Mutating a minibinder against a peroxiredoxin family protein

The target was a peroxiredoxin family protein from the Terrabacteria group.

Target sequence: MNQAQQKTTIVLFSGEMDKAIAAFIIANGAAAYEHEVTIFFTFWGLNALRRDEAVQVKKGWLERAFGFLMPRGAKKLGLSKMNFLGMGPKMIKHVMKKHQALSLPQLIELAQEQGVKLVACTMTMDLLGLQQEELIADVELGGVAAYLGDAADARVNLFI

Starting binder: QEKAERKARRRALIRKAVRPILKRDQSPDPADRKKATQMLFKLLRIVRSAPDDDEALEAFIRQ

Predicted structure:
């Protein structure tokens, strides 16, 4: 039986750790079952792709304020629920480590190794003042047209 | 082009390695689910430590 490879797309709009973990769990599962998987990061979801370390790039003062105030990378995301001024994410990380669950950075690494395509939305990067140098490696830049092209052929399309 | 084909083969091996782990993670037995998680950690260590060595991945799959 010869079938076209199934596609899964995920838009990650939310900048919360629990939602990003869910997105990458689904992406890793779909990739393991031979789906072509794309995650399209927009707005607050872009924070999951930021490097852990600050990277100096030329920015205006407003963009520098966004970079300072917003979570820098997958380890720093807050929770959609139970955030408790940043205490909730620490508790979840502790519970995940105690049960030897994969962390968000590990889920991202596994997804990239499985060939999950990570696409950062150029328009929202421009709005937030993020540059490609501030993102982890192997992230593609693309716009809505690239996403819609993938989504039109996908049997699974999720917005998180 | 030859580099892209090697990358695609490694990607396919990693997907092949992950799939049975996910199947074990669906077990109603908590011990099986814990083992599945341990196997994912081991796989990630192999992927990280041997980025150009598909033999380590193939050996992992065979066990």
């Amino acid at each position: 039986m010869n079938q076209a490879q199934q596609k899964t797309t995920i838009v990650l709009f939310s900048g919360e750790m629990d939602k990003a973990i869910a997105a990458f769990i689904i992406a890793n599962g779909a990739a393991a079952y031979e789906h072509e998987v794309t995650i399209f990061f927009t707005f607050w979801g872009l924070n999951a792709l930021r490097r852990d370390e600050a990277v100096q790039v030329k920015k205006g003062w407003l963009e520098r304020a966004f970079g300072f105030l917003m979570p820098r990378g997958a380890k720093k995301l807050g929770l959609s629920k139970m955030n408790f001024l940043g205490m909730g994410p620490k508790m979840i990380k502790h519970v995940m480590k105690k049960h030897q669950a994969l962390s968000l950075p590990q889920l991202i690494e596994l997804a990239q190794e499985q060939g999950v395509k990570l696409v950062a939305c150029t328009m929202t990067m421009d709005l937030l003042g993020l540059q490609q140098e501030e993102l982890i490696a192997d992230v593609e830049l693309g716009g809505v047209a690239a996403y819609l092209g993938d989504a039109a052929d996908a049997r699974v399309n999720l917005f998180i | 082009q030859e580099k892209a084909e090697r990358k695609a083969r490694r990607r396919a091996l990693i997907r092949k390695a992950v799939r049975p782990i996910l199947k074990r993670d669906q077990s109603p037995d908590p011990a099986d689910r814990k083992k599945a998680t341990q196997m994912l950690f081991k796989l990630l260590r192999i992927v990280r430590s041997a980025p150009d060595d598909d033999e380590a991945l193939e050996a992992f799959i065979r066990q």

All structures and binding outcomes here were computed, not measured.

1. F41Q was predicted to be strongly beneficial and became the running best. The starting binder could not be reliably placed on the target. Now its Q41, on helix 2, hydrogen-bonded to the backbone of target Q100 and A101 and to Q106, while resting against Q100 and L102. An amide can pair with exposed loop backbone as a phenyl ring cannot, which probably anchored the complex.

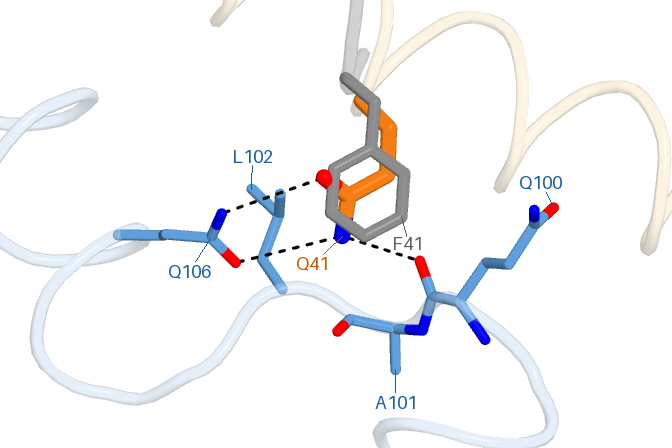
F41Q beside target Q100, A101, L102 and Q106, with the old side chain gray, the new one orange and target residues blue. The close-ups each come from a single predicted structure, whose polar contacts are dashed; a bond that most other predictions lack is treated as absent in the text.

2. With R15F, predicted affinity fell sharply. R15, on binder helix 1, had formed a salt bridge with target E34, hydrogen-bonded to the backbone of A31 and Q114, and touched A32. Phenylalanine offers neither charge nor hydrogen-bond donors, which may explain why the binder no longer docked convincingly.

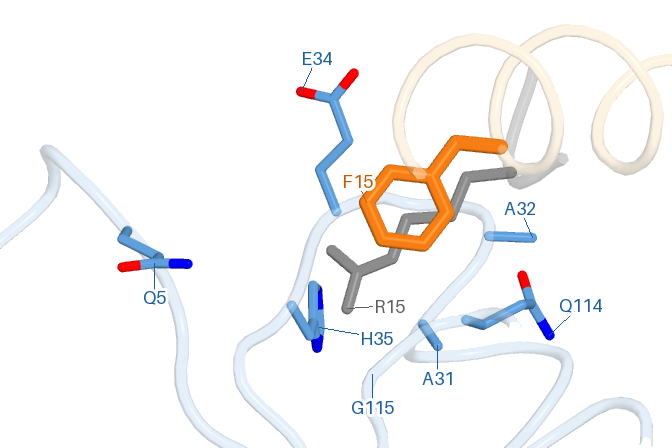
R15F with target A31, A32, E34 and Q114.

3. R15Q+L22W+L44M+R48Y was heavily disfavored by the calculation, and the binding mode again became uncertain. It removed the arginines that paired with target E34 and E109, and replaced leucines that had lain against G29 and against Q106, E109 and L110. The lost charges are plausible culprits, though no mutation was isolated.

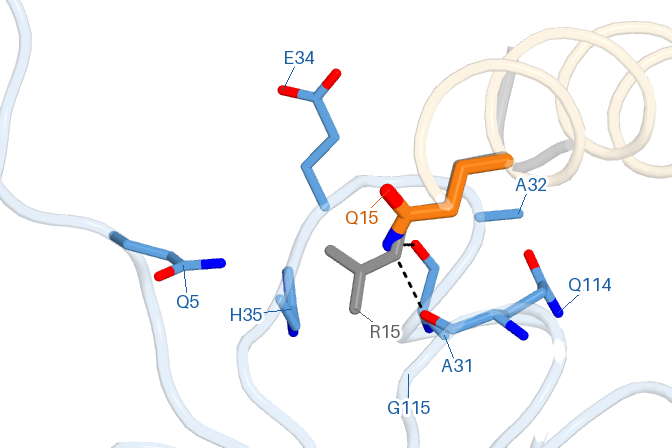
R15Q with target A31, A32, E34 and Q114.

4. T37K+V47I was expected to enhance affinity and became the running best. On helix 2, K37 only grazed target H99 and Q100, where threonine had sat against Q100, and I47 kept valine's contact with E113. On helix 1, R15 gained packing against target E34, and R19 against A32. The binder may have seated better overall, but neither mutation can be credited alone.

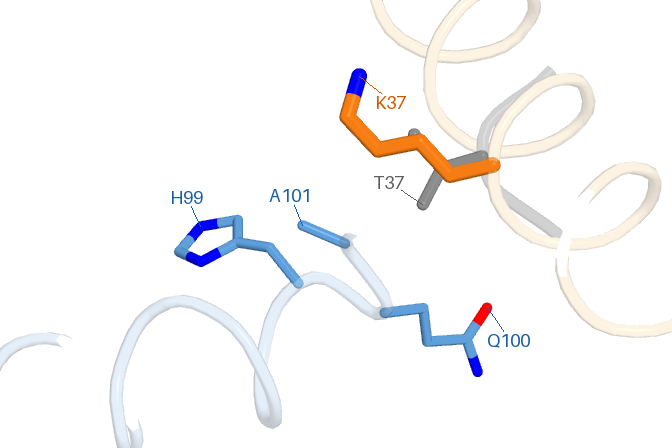
T37K with target H99, Q100 and A101.

5. V18T+Q38E+R48K+A56P was predicted to be neutral and was not kept. Binder T18 retained valine's contacts with target A32 and Q114 but lost L110, E38 still met Q100, and P56 lay off the interface. K48 preserved the salt bridge to target E109, suggesting that either positive side chain can serve there.

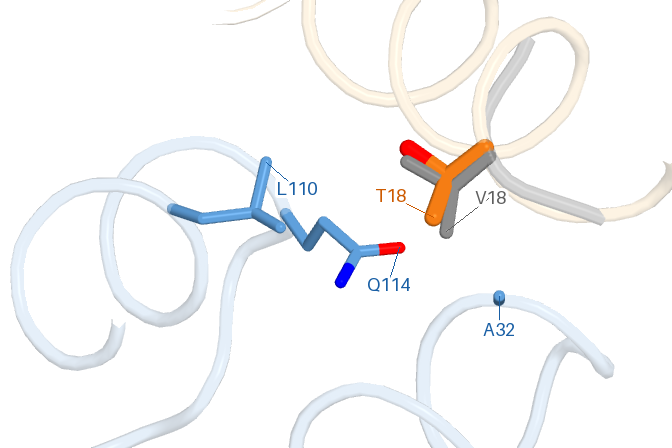
V18T with target A32, L110 and Q114.

6. Predicted affinity dropped steeply with I14M+K37Y+L40I+R48H. Binder M14 added target Q114 to its E113 contact, Y37 lay against Q100 and A101, and I40 kept L102 and L110. However, H48 made a hydrogen bond to E109 in place of the salt bridge, and binder Q41 lost its bond to the Q100 backbone. Histidine is shorter than arginine and mostly uncharged, so it may have contributed to the drop.

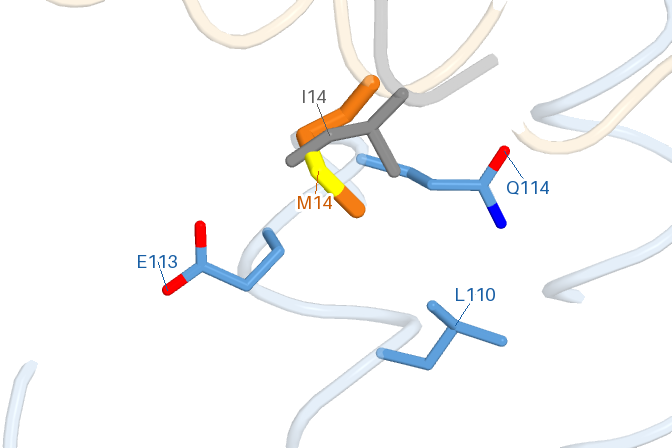
I14M with target L110, E113 and Q114.

7. R6L left predicted affinity essentially unchanged and was set aside. Neither side chain at this early helix 1 position engaged the target consistently. Binder L22 lost its contact with target G29, at no apparent cost.

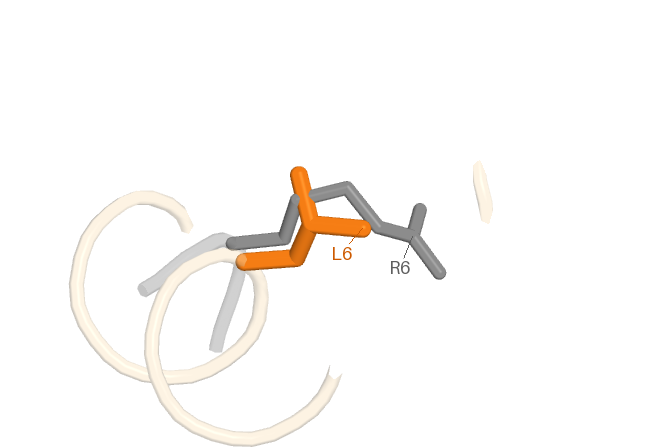
R6L, with no target residue near enough to be drawn.

8. E2P+V18T+P20Q+D53N was favored by the calculation and became the running best. Only position 18 touched the target, keeping A32 and Q114 while giving up L110. Binder L44 gained target L102, whereas R15 lost some contact with A32, E34 and H35. These shifts do not explain the gain. Removing a proline from within helix 1 might have helped, but this was not tested alone.

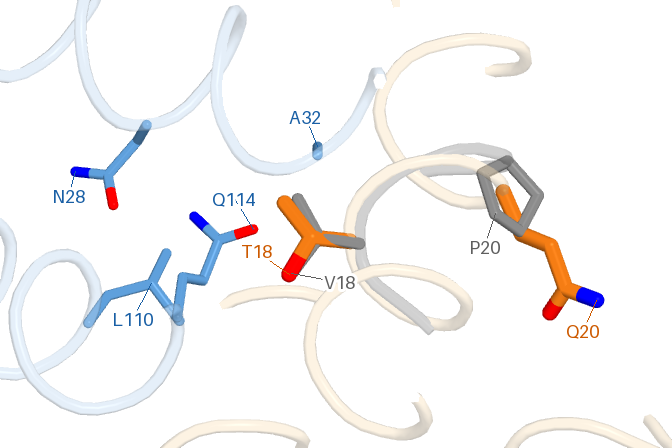
V18T and P20Q with target N28, A32, L110 and Q114.

9. L44I made no appreciable difference to predicted affinity, so the running best stood. The branched isoleucine, on helix 2, kept target L102 and L110 but lost leucine's contacts with Q106 and E109. A new salt bridge from binder R10 to target E113, and packing of binder Q41 against Q100, may have compensated.

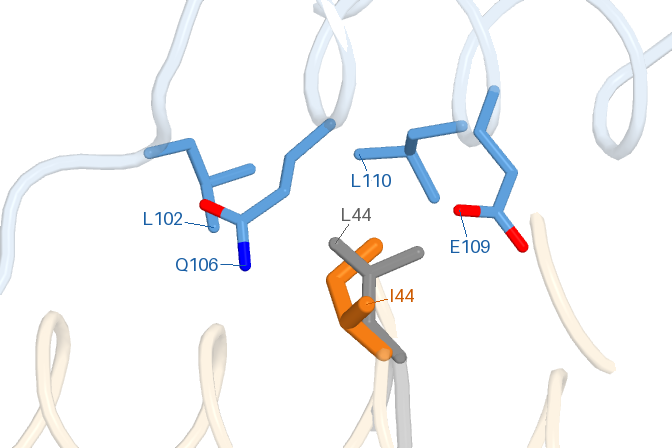
L44I with target L102, Q106, E109 and L110.

10. R11N+K23A+Q41Y+R48A was predicted to be severely deleterious. Binder N11 kept target Q114 and G115 and added a hydrogen bond to the E113 backbone, while position 23 stayed peripheral. Y41 still bonded to the Q100 and A101 backbone but lost the bond to Q106, and A48 was too short and uncharged to pair with E109. Either loss could have mattered.

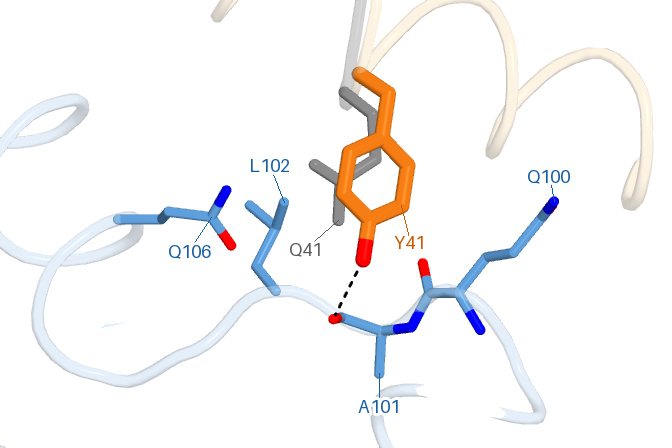
Q41Y with target Q100, A101, L102 and Q106.

11. The calculation was indifferent to K23E, which was not carried forward. Lysine and glutamate alike only brushed target Y33 from helix 1, so reversing the charge probably had little to disturb.

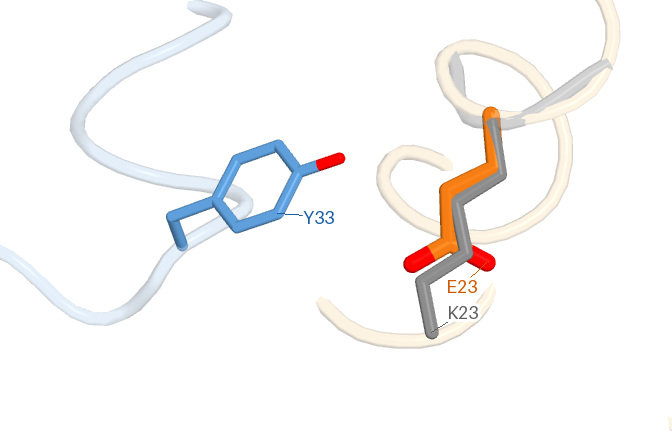
K23E with target Y33.

12. Predicted affinity held level with K23Q+Q26M+Q38F+L40F, and the running best stayed. Binder Q23 remained at the fringe of target Y33, and M26 lost even that faint contact. F38 gave up glutamine's hydrogen bond to Q100, while F40 reached L110 as well as L102. The extra hydrophobic contact may have offset the lost bond, or neither mattered much.

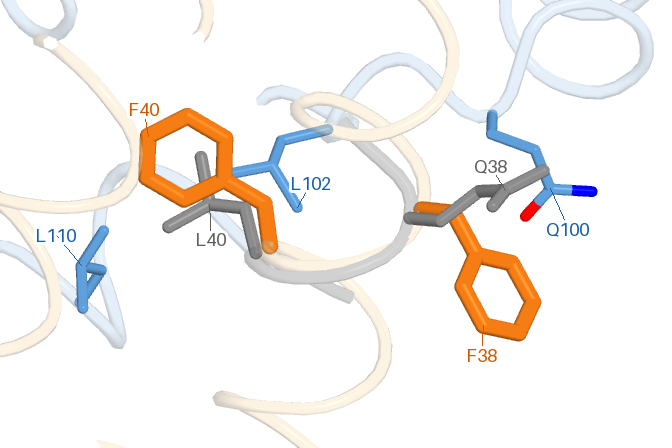
L40F and Q38F with target Q100, L102 and L110.

13. R48F was expected to reduce affinity substantially. The salt bridge to target E109 vanished, and the ring hardly met that residue. Farther along helix 2, K37 and Q38 lost contact with target Q100, and Q41 lost its bond to A101. This single mutation suggests that the charge pair helps hold the whole helix in place, consistent with the earlier variants at position 48.

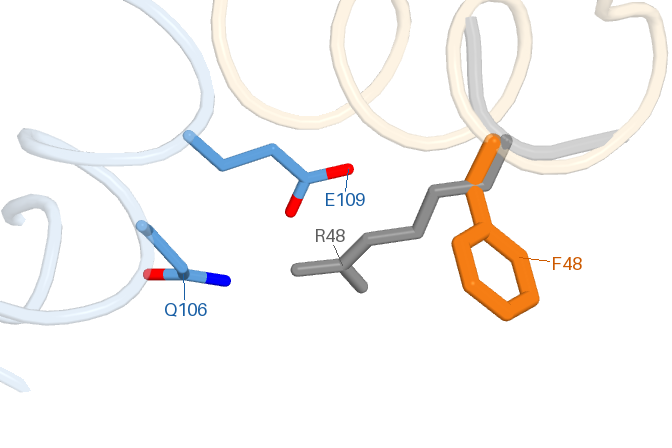
R48F with target Q106 and E109.

14. K3E+L44I came out neutral in the prediction and was dropped. Binder position 3 stayed clear of the target, and I44 again held L102 and L110 while releasing Q106 and E109. Those released contacts appeared dispensable.

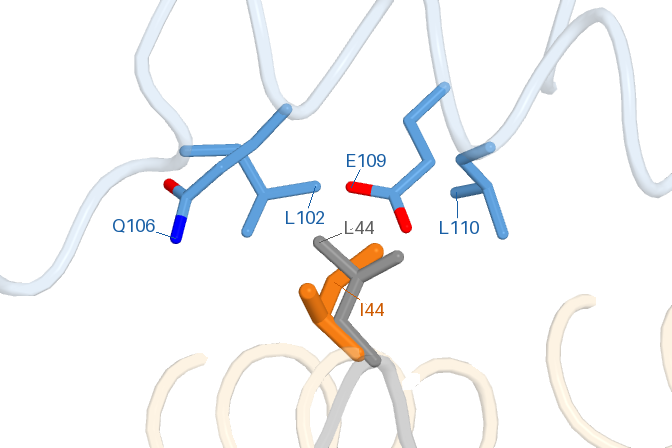
L44I with target L102, Q106, E109 and L110.

15. Predicted affinity decreased with R15Q+L43I+L44I+I47S. Binder Q15 kept the backbone hydrogen bonds to target A31 and Q114 but lost the E34 salt bridge. Position 43 still only skimmed L110, I44 retained L102 and Q106, and S47 replaced packing against E113 with a hydrogen bond. Since L44I alone was neutral, the lost charge at 15 or lost bulk at 47 seems a likelier cause.

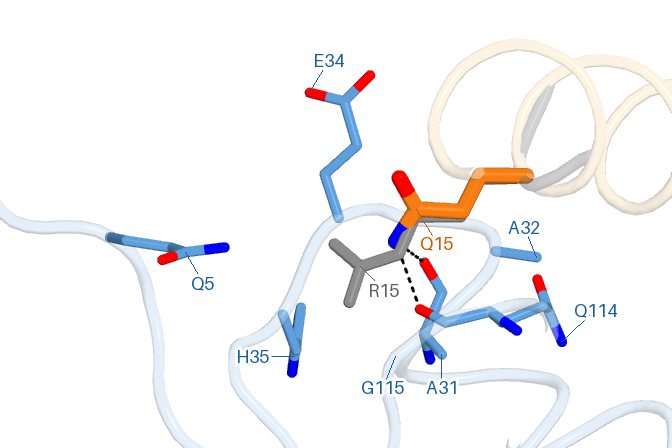
R15Q with target A31, A32, E34 and Q114.

16. T18N+L44N was predicted to be deleterious. Binder N18 stayed against target A32 and gained hydrogen bonds to Q114 and the N28 backbone. N44 kept L102 and Q106 but lost E109 and L110. Burying polar amides near the target's alanine and leucines may have cost more than the new bonds returned.

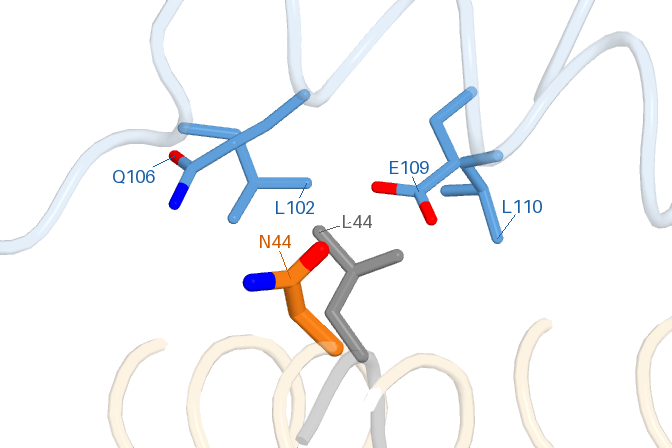
L44N with target L102, Q106, E109 and L110.

17. For I14Y+R19M, predicted affinity fell a long way. Binder Y14 touched target E113, as isoleucine had. M19 still lay against A32 and Y33, but without arginine's salt bridge to E34 or hydrogen bond to the A32 backbone, and binder Q41 lost its hold on A101 and L102. The missing arginine is the more obvious explanation, although the bulky tyrosine cannot be excluded.

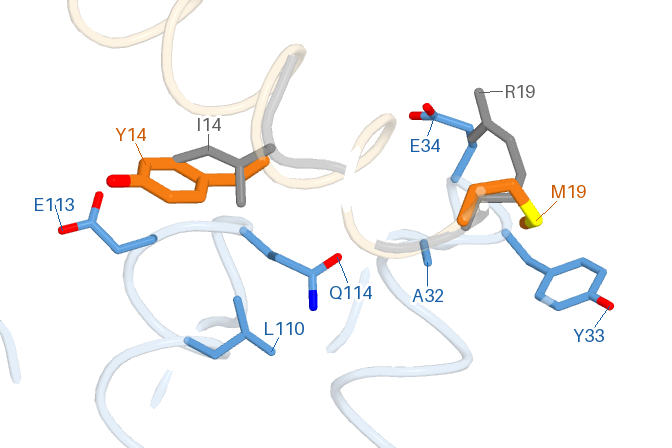
R19M and I14Y with target A32, Y33, E34, L110, E113 and Q114.

18. Predicted affinity rose with L40P+L44I, which became the running best. Binder P40 kept leucine's contact with target L102, and I44 touched L102 and Q106 but no longer E109 or L110. Binder Q41 traded its hydrogen bond to Q100 for packing, and R15 lost its bond to A31. L44I alone had been neutral, which points to the proline or the combination, though the contacts do not explain the gain.

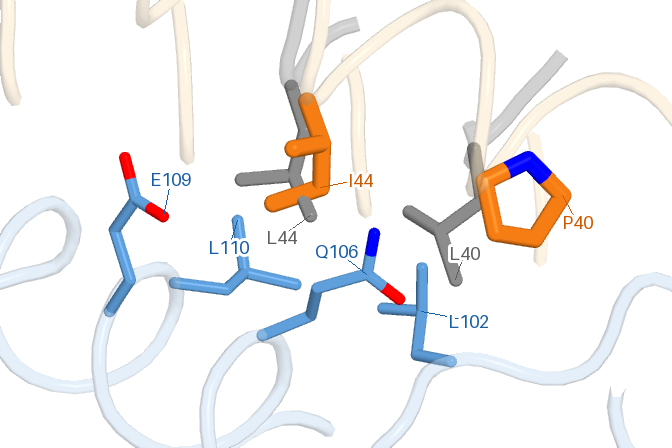
L44I and L40P with target L102, Q106, E109 and L110.

That variant was the overall best, with a confidently modelled interface and far higher predicted affinity than the start. It carried E2P+V18T+P20Q+T37K+L40P+F41Q+L44I+V47I+D53N.

Final binder: QPKAERKARRRALIRKATRQILKRDQSPDPADRKKAKQMPQKLIRIIRSAPDNDEALEAFIRQ

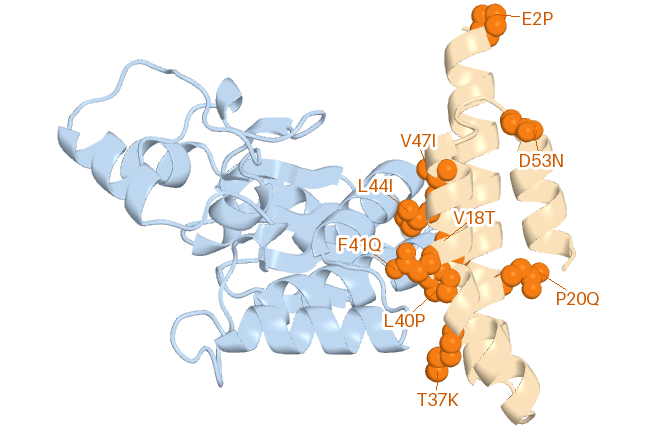
The final complex, with the target pale blue, the binder pale orange and side chains that differ from the start as orange spheres.

Against this target, the predictions favor a binder that combines a polar anchor with positive charges on both contacting helices. Glutamine at binder position 41 suits the target's Q100–L102 loop and nearby Q106. Arginines at 15 and 19 pair with target E34 and reach neighboring backbone, while position 48 needs arginine, or perhaps lysine, for E109.

Around these, the predictions favor moderately sized side chains that fit against the target: isoleucine at binder positions 14 and 47 against E113, threonine or valine at 18 against A32 and Q114, and leucine or isoleucine at 44 against L102, where proline at 40 also worked alongside I44. Binder positions 6 and 23 appear tolerant of change. The clearest things to avoid are phenylalanine at 15, 41 or 48 and, more broadly, removing the charges that meet target E34 and E109, since variants that did so were disfavored even when they added hydrogen bonds.